# Design review: an antibody Fv against head decoration protein D

The starting design was an antibody Fv that sat mainly on surface loops of bacteriophage lambda head decoration protein D, from Actinomycetes. All structures and binding effects here were computed rather than measured, and may be mistaken.

Target: MEGIAQTRTEYGSGNRRWLGDLHGLNSTEGGTLNGALFPAGTFPDGLVRSGTDLGRVTASGLLGPYDNAATDGRQTCVGHLVSDQVVTATSRNDAALLNHGAVVRTYLPTGSGHDAAAEADLPGIRYRNA

Starting design: VH: QVQLQESGPGLVAPSQSLSITCTVSGFSPTRYRDNWVRQPPGKGLEWLGMIYYTGDTGYNSALKSRLSISKDNSKSQVFLKMNSLHTDDTARYYCARVEKGKMQYWGQGTTLTVSS VL: DIVLTQSPASLSASVGETVTITCRASGNIYNMLAWYQQKQGKSPQLLVYYADKLADGVPSRFSGSGSGTQYSLKINSLQPDDFGSYYCQHDGDNTATFGGGTKLEIK

The predicted pose of the binder on its target:
């Protein structure tokens, strides 16, 4: 984990109020967002906010939004996006996701699709309300 | 408890159109996908098409030119329309809902007979 | 489109036997495969989803397995209530398909 000042400069930008502690950032998982999976109606201007629930498409291994209606693998939440990302239909963004630690569910972004089923997918995360 | 209920005309003449409504109750999640499936008498299951909670649709390629699926979220209803009916379209028609990768909620089906 | 070839088309077995039904996909379906039971005159009921996960309330004598293009449903110690038809189903992004079905009858 980086020093106090660099962590406090909002590395990667975005609202991180959903983070319940900083220790989960030491063991984040890497992955690649497939920008084509993020529809403009839910992600205006291609902005995928910090805290967004992510799912992995089994066939490609690429990340998209967690989607409880999907069957391609994205119906299983694999973690929360650590930093804001801007995507396009063709972009492939390397990103970190949190799959362990503490999360304040009250502060997760609108449109993340977060639900109790997503929390059951992530037993390494302790969820609480603000 | 979740319930899906199909309702349709029962009997239709060839070349006419079919409209079937699926009414859903007792379902709380906001993200789901609905499917239409049919079964001719004594035969297997045939997938017709689907509609996402977003309104996006997909269709069986062999039937796509005759099918339309739509929904009315305010009434918790999903609609199947099929044009240019043939006697081969005689079947029991089901709606089924997918959530969390599971198509576990099914209606009892409604029978359509296409006969002159 | 993915084609599912289900075998056997029909099967006779006695109560207490163990049976296996197979489903072969025309291409890799990445475990996006479900199994359904349908009794005469009734709606299909989900048994297994995502290749090997049991649906709620399904007895543990049912199990699914497989990967890639080859999938199986195994029913241990058949009960009288298990006789009926069985279907595999692939549910892709915006398309789906069913196998041809297997009719399981009392010997």
């Amino acid at each position: 984990m980086e020093g106090i000042a660099q962590t406090r400069t909002e590395y990667g930008s975005g609202n991180r109020r959903w983070l319940g502690d900083l220790h989960g950032l030491n063991s984040t998982e890497g992955g690649t967002l497939n920008g084509a999976l993020f529809p403009a109606g839910t992600f205006p201007d291609g902005l995928v906010r910090s805290g967004t629930d992510l799912g992995r498409v089994t066939a490609s291994g690429l990340l998209g939004p967690y989607d409880n209606a999907a069957t391609d693998g994205r119906q299983t939440c694999v973690g929360h996006l650590v930093s804001d990302q801007v995507v396009t239909a063709t972009s492939r963004n390397d990103a970190a996701l949190l799959n362990h630690g503490a999360v304040v569910r009250t502060y997760l972004p609108t449109g993340s699709g977060h639900d109790a089923a997503a929390e059951a997918d992530l037993p390494g995360i302790r969820y609480r309300n603000a | 408890q979740v319930q899906l209920q199909e309702s349709g005309p029962g009997l239709v003449a060839p070349s006419q159109s079919l409209s079937i409504t699926c009414t859903v109750s007792g379902f709380s999640p906001t993200r789901y996908r609905d499917n239409w499936v049919r079964q001719p008498p004594g035969k297997g299951l045939e997938w017709l098409g689907m509609i996402y909670y977003t309104g996006d649709t997909g269709y069986n390629s062999a039937l796509k030119s005759r099918l339309s699926i739509s929904k009315d979220n305010s009434k918790s209803q999903v609609f199947l329309k099929m044009n240019s009916l043939h006697t081969d379209d005689t079947a029991r028609y089901y709606c089924a809902r997918v959530e969390k990768g599971k198509m576990q909620y099914w209606g009892q089906g409604t029978t359509l007979t296409v006969s002159s | 489109d993915i084609v599912l070839t289900q075998s056997p088309a029909s099967l006779s077995a006695s109560v207490g036997e163990t049976v296996t039904i197979t489903c072969r996909a025309s291409g890799n379906i990445y475990n996006m495969l479900a199994w359904y039971q349908q009794k005469q005159g009734k709606s299909p009921q989900l048994l297994v989803y995502y290749a090997d996960k049991l649906a709620d309330g399904v007895p543990s004598r049912f199990s699914g397995s497989g990967s890639g293009t080859q999938y199986s449903l195994k029913i241990n110690s058949l009960q009288p209530d298990d006789f009926g038809s069985y279907y595999c189903q692939h549910d892709g992004d915006n398309t789906a398909t069913f196998g041809g079905g297997t009719k399981l009858e009392i010997k």

HC and LC denote the binder's heavy and light chains, each numbered sequentially. HC K100, in CDR-H3, lay against target N68 and formed a salt bridge with target D121. CDR-H1 hydrogen-bonded to target A69, T71 and G111, while the LC covered target T58, A59, T71 and D72.

## 1. HC R31K + HC G101N

HC R31 hydrogen-bonded to the target G111 backbone, and HC G101 grazed target N68, A70, T71 and Q75. This mutant's predicted engagement faded sharply, so the starting design remained the current lead. No reliable pose emerged. Lysine may have lacked arginine's reach, or asparagine may have crowded the interface.

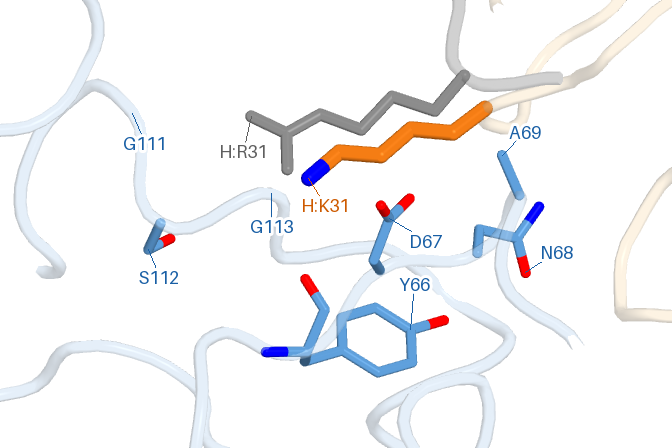
HC R31K overlaid on the starting pose near target N68 and G111, with the old side chain gray, the new one orange and target residues blue. These views use one predicted model apiece and draw its polar contacts as dashes; a bond that most other predictions lack is treated as absent in the text.

## 2. LC Y50E

LC Y50, in CDR-L2, hydrogen-bonded to target T58. In modelled binding, the mutant outperformed the current lead and replaced it. Glutamate bonded to target Q75 instead. Either that bond or the removal of a bulky ring could explain the gain.

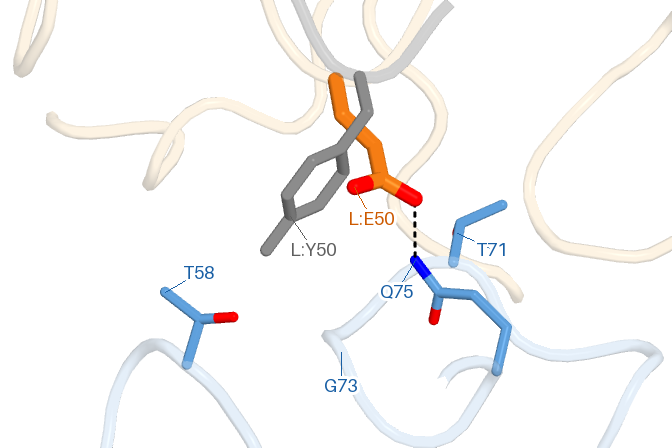
LC Y50E beside target T58, T71, G73 and Q75.

## 3. HC R31E

In the current lead, HC R31 bonded to the target G111 backbone and, through its own backbone, to target N68. The predicted outcome was a large loss of engagement, and the substitution was dropped. The mutant could not be placed with confidence. An acid cannot normally donate hydrogen bonds to backbone carbonyls as arginine does, which may have mattered.

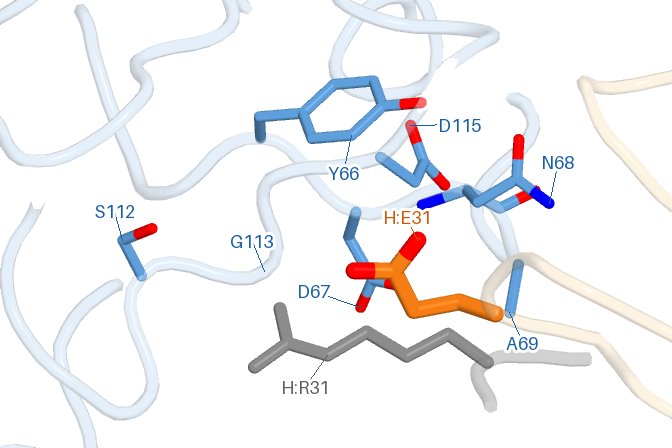
HC R31E overlaid on the earlier pose near target Y66, N68 and D115.

## 4. LC Y30H

LC Y30, in CDR-L1, rested against target A59. Histidine neither helped nor hurt computed binding and was not kept. It made the same contact, suggesting that either ring could cover this small side chain.

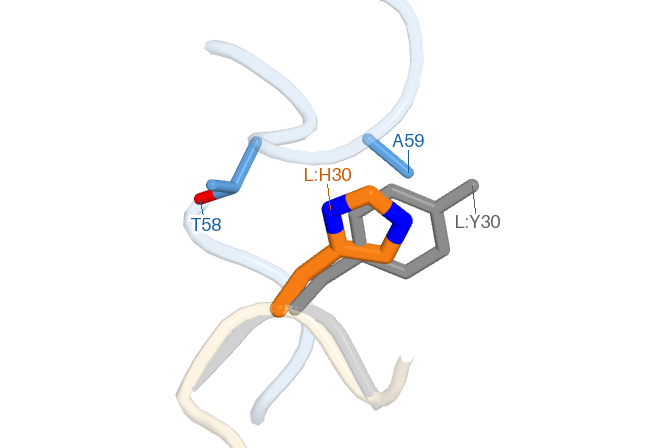
LC Y30H beside target T58 and A59.

## 5. HC K100S + LC Y30I

HC K100 paired with target D121 and hydrogen-bonded to the backbones of target N68, Q75 and A117, while LC Y30 touched target A59. The substitutions severely compromised predicted affinity, and both were discarded. No dependable pose was found. Serine's inability to form the salt bridge was a likely cause, though isoleucine may have contributed.

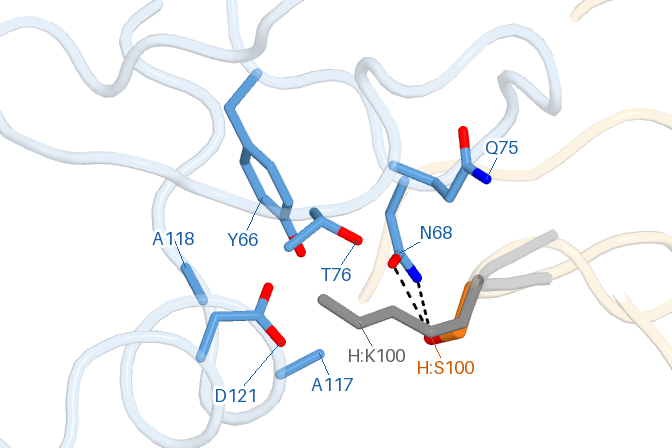
HC K100S among target N68, Q75, A117 and D121.

## 6. HC V98R

HC V98, in CDR-H3, only brushed target A69 and T71. Introducing arginine brought a steep decline in expected binding, so valine stayed. The binding geometry was uncertain, but a long, charged side chain plausibly had too little room beside the target loop.

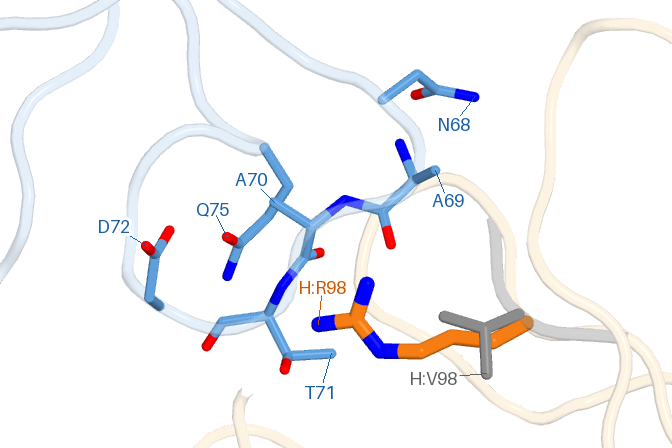
HC V98R overlaid on the earlier pose near target A69, T71 and D72.

## 7. HC R31T

Threonine replaced the CDR-H1 arginine that bonded to target N68 and G111. The mutant's modelled engagement weakened greatly, and the current lead stood. No convincing pose resulted. Since threonine is neutral, charge reversal alone seemed unlikely to explain this position's sensitivity, which pointed to arginine's length and hydrogen-bonding head.

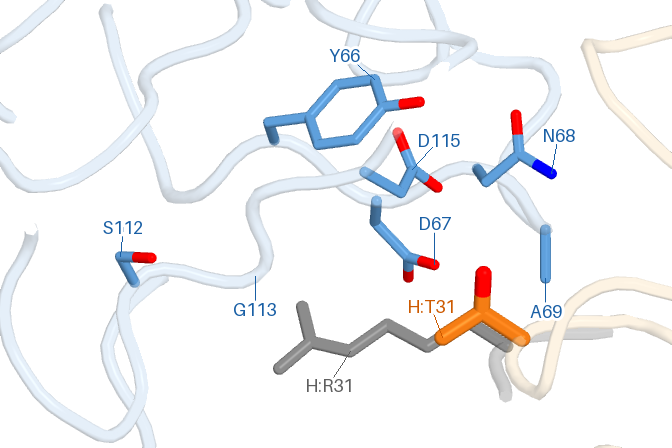
HC R31T near target Y66, N68 and G113.

## 8. LC D93Q

LC D93, in CDR-L3, contacted target A70 and T71 and formed a salt bridge with target R74, but lay near the like charge of target D72. The mutant surpassed the current lead in predicted binding and was carried forward. Glutamine lay against target A70 and D72 and bonded to the backbone of target T71 and D72. Relief of repulsion, together with these contacts, probably outweighed the lost salt bridge.

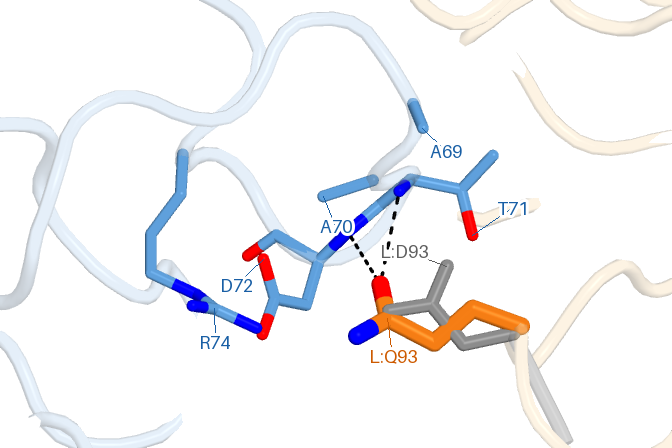
LC D93Q beside target A70, T71, D72 and R74.

## 9. HC R31F + LC E50K

The HC R31 backbone bonded to target N68, and LC E50 bonded to target Q75. The computed result was a heavy loss of engagement, and neither substitution was retained. There was no trustworthy pose to inspect. The loss matched earlier replacements of HC R31, so it said little about lysine at LC 50.

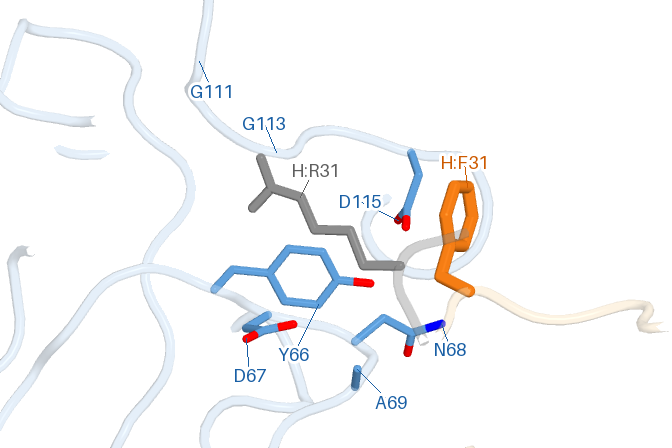
HC R31F near target Y66, N68 and G111.

## 10. HC Y53K

HC Y53, in CDR-H2, leaned on target A69. Lysine badly hurt predicted binding and was set aside. The mutant had no well-defined placement. A flexible, charged chain was presumably a poor substitute for a ring covering alanine's methyl group.

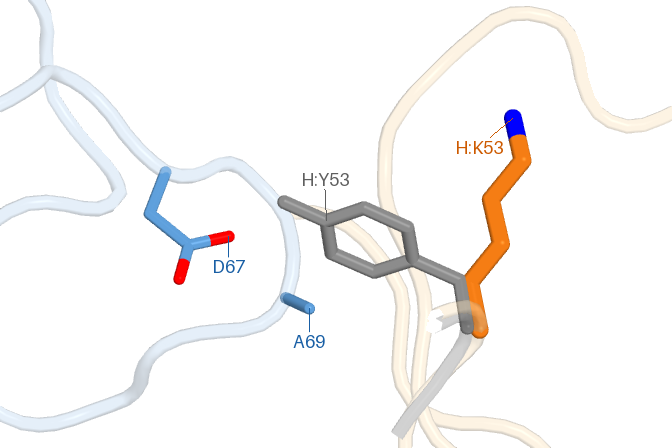
HC Y53K overlaid on the earlier pose beside target D67 and A69.

## 11. HC K100Q

HC K100 contacted target N68, Q75, A117 and D121. Glutamine reduced modelled affinity, so lysine remained. The backbone bond to target N68 and the packing against target N68 and A117 survived, but the salt bridge and the bond to target Q75 disappeared. This suggested that the positive charge mattered beyond simply filling the space.

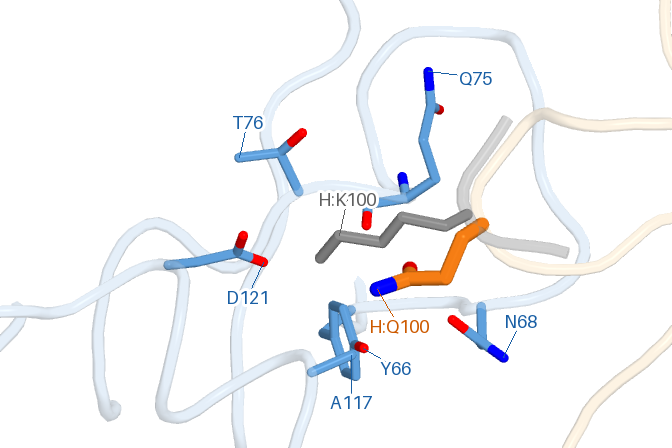
HC K100Q among target N68, Q75, A117 and D121.

## 12. HC Y52D + HC K100S

HC Y52, in CDR-H2, covered target A69, while HC K100 spanned target N68 and D121. Introducing both substitutions produced a marked drop in predicted binding, leaving the current lead unchanged. No credible pose emerged. Losing ring packing and a salt bridge could each have hurt, but their shares were not separable.

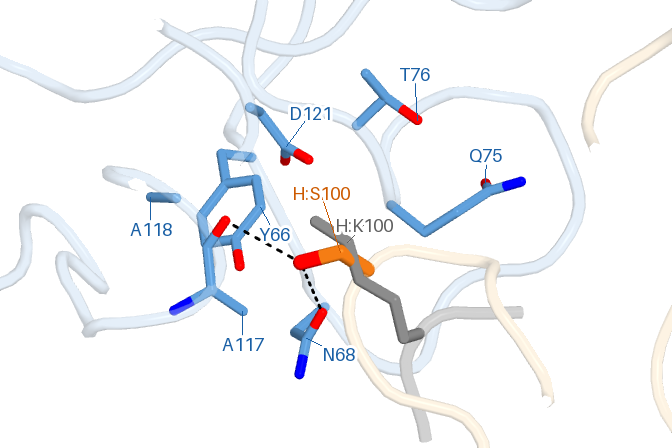
HC K100S near target N68, A117 and D121.

## 13. HC Y32F + HC V98T

HC Y32, in CDR-H1, skimmed target A69, and HC V98 lightly touched target A69 and T71. The mutant's expected engagement held about steady, and it was not adopted. Both new residues made only marginal contact. Elsewhere, HC Y52 and HC K100 gained packing against target D67 and Q75 respectively, while LC M32 lost it against target T71. Similar-sized replacements appeared to be tolerated.

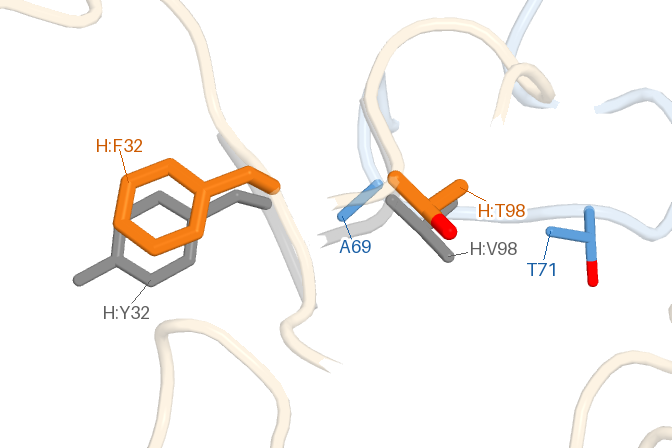
HC Y32F + HC V98T beside target A69 and T71.

## 14. LC M32Y

LC M32, in CDR-L1, nestled against target T71 and D72. The mutant underperformed the current lead in computed binding, so methionine stayed. Tyrosine kept those contacts and added hydrogen bonds to target T58 and the target G73 backbone, while HC R33 and LC D91 gained bonds to target T71. These contacts did not explain the loss.

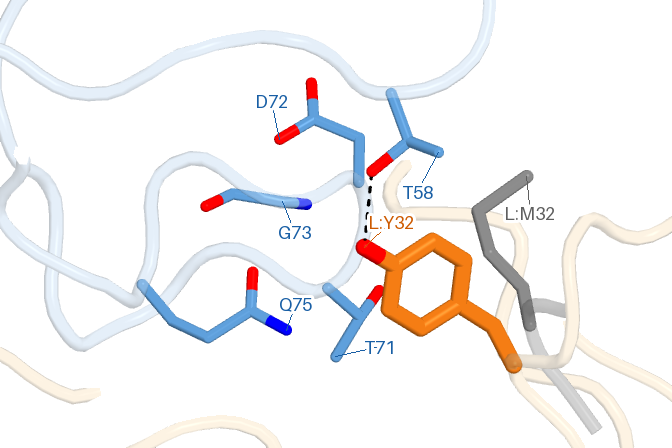
LC M32Y among target T58, T71, D72 and G73.

## 15. HC R33K + LC E50I

HC R33, in CDR-H1, bonded to the target A69 backbone, and LC E50 to target Q75. The predicted outcome was improved engagement, and the mutant became the current lead. Lysine bonded to and pressed against target T71, whereas isoleucine scarcely reached target Q75. HC Y53 gained contact with target D67 and HC V98 with target T71, although LC M32 lost its packing there and LC D91 its backbone bond. Closer HC seating may explain the gain, but neither substitution was tested alone.

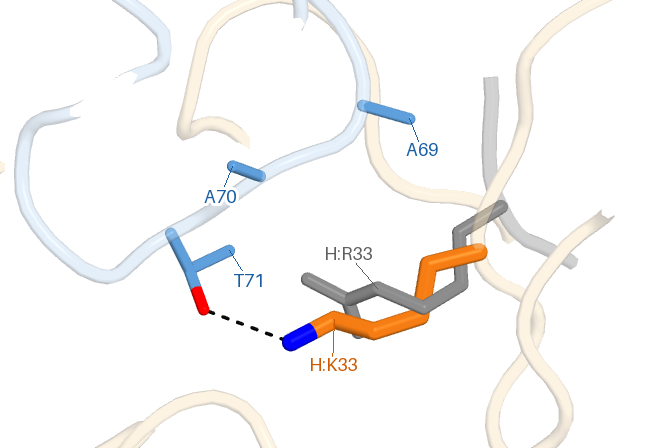
HC R33K beside target A69, A70 and T71.

## The resulting design and what the target wants

The best design carried HC R33K + LC Y50I + LC D93Q. It was predicted to bind far better than the start, with moderate confidence in its interface.

Final design: VH: QVQLQESGPGLVAPSQSLSITCTVSGFSPTRYKDNWVRQPPGKGLEWLGMIYYTGDTGYNSALKSRLSISKDNSKSQVFLKMNSLHTDDTARYYCARVEKGKMQYWGQGTTLTVSS VL: DIVLTQSPASLSASVGETVTITCRASGNIYNMLAWYQQKQGKSPQLLVYIADKLADGVPSRFSGSGSGTQYSLKINSLQPDDFGSYYCQHDGQNTATFGGGTKLEIK

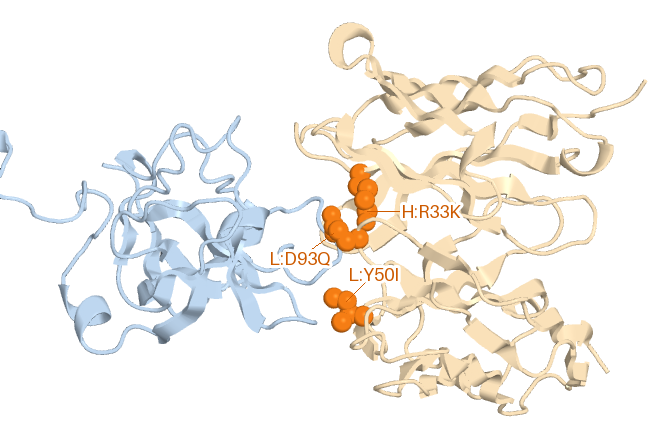
The final complex, with the target pale blue, the binder pale orange and side chains that differ from the start as orange spheres.

The predictions favored a binder that gripped the target loop from Y66 to D72 and reached target D121 with lysine at HC 100. They also favored arginine at HC 31, which ended up bonded to the target Y66 backbone, and a ring at HC 53, where tyrosine joined HC Y52 over target D67 and A69. Beside target D72, neutral glutamine at LC 93 was preferred to aspartate, and methionine at LC 32 to tyrosine. HC K33, HC V98 and LC D91 surrounded target T71, although that lysine was supported only in combination with LC I50.

Conservative changes were tolerated at LC 30 and, together, at HC 32 and HC 98. The predictions argued against replacing HC R31, removing the charge at HC 100, or putting long, positive side chains at HC 53 or HC 98.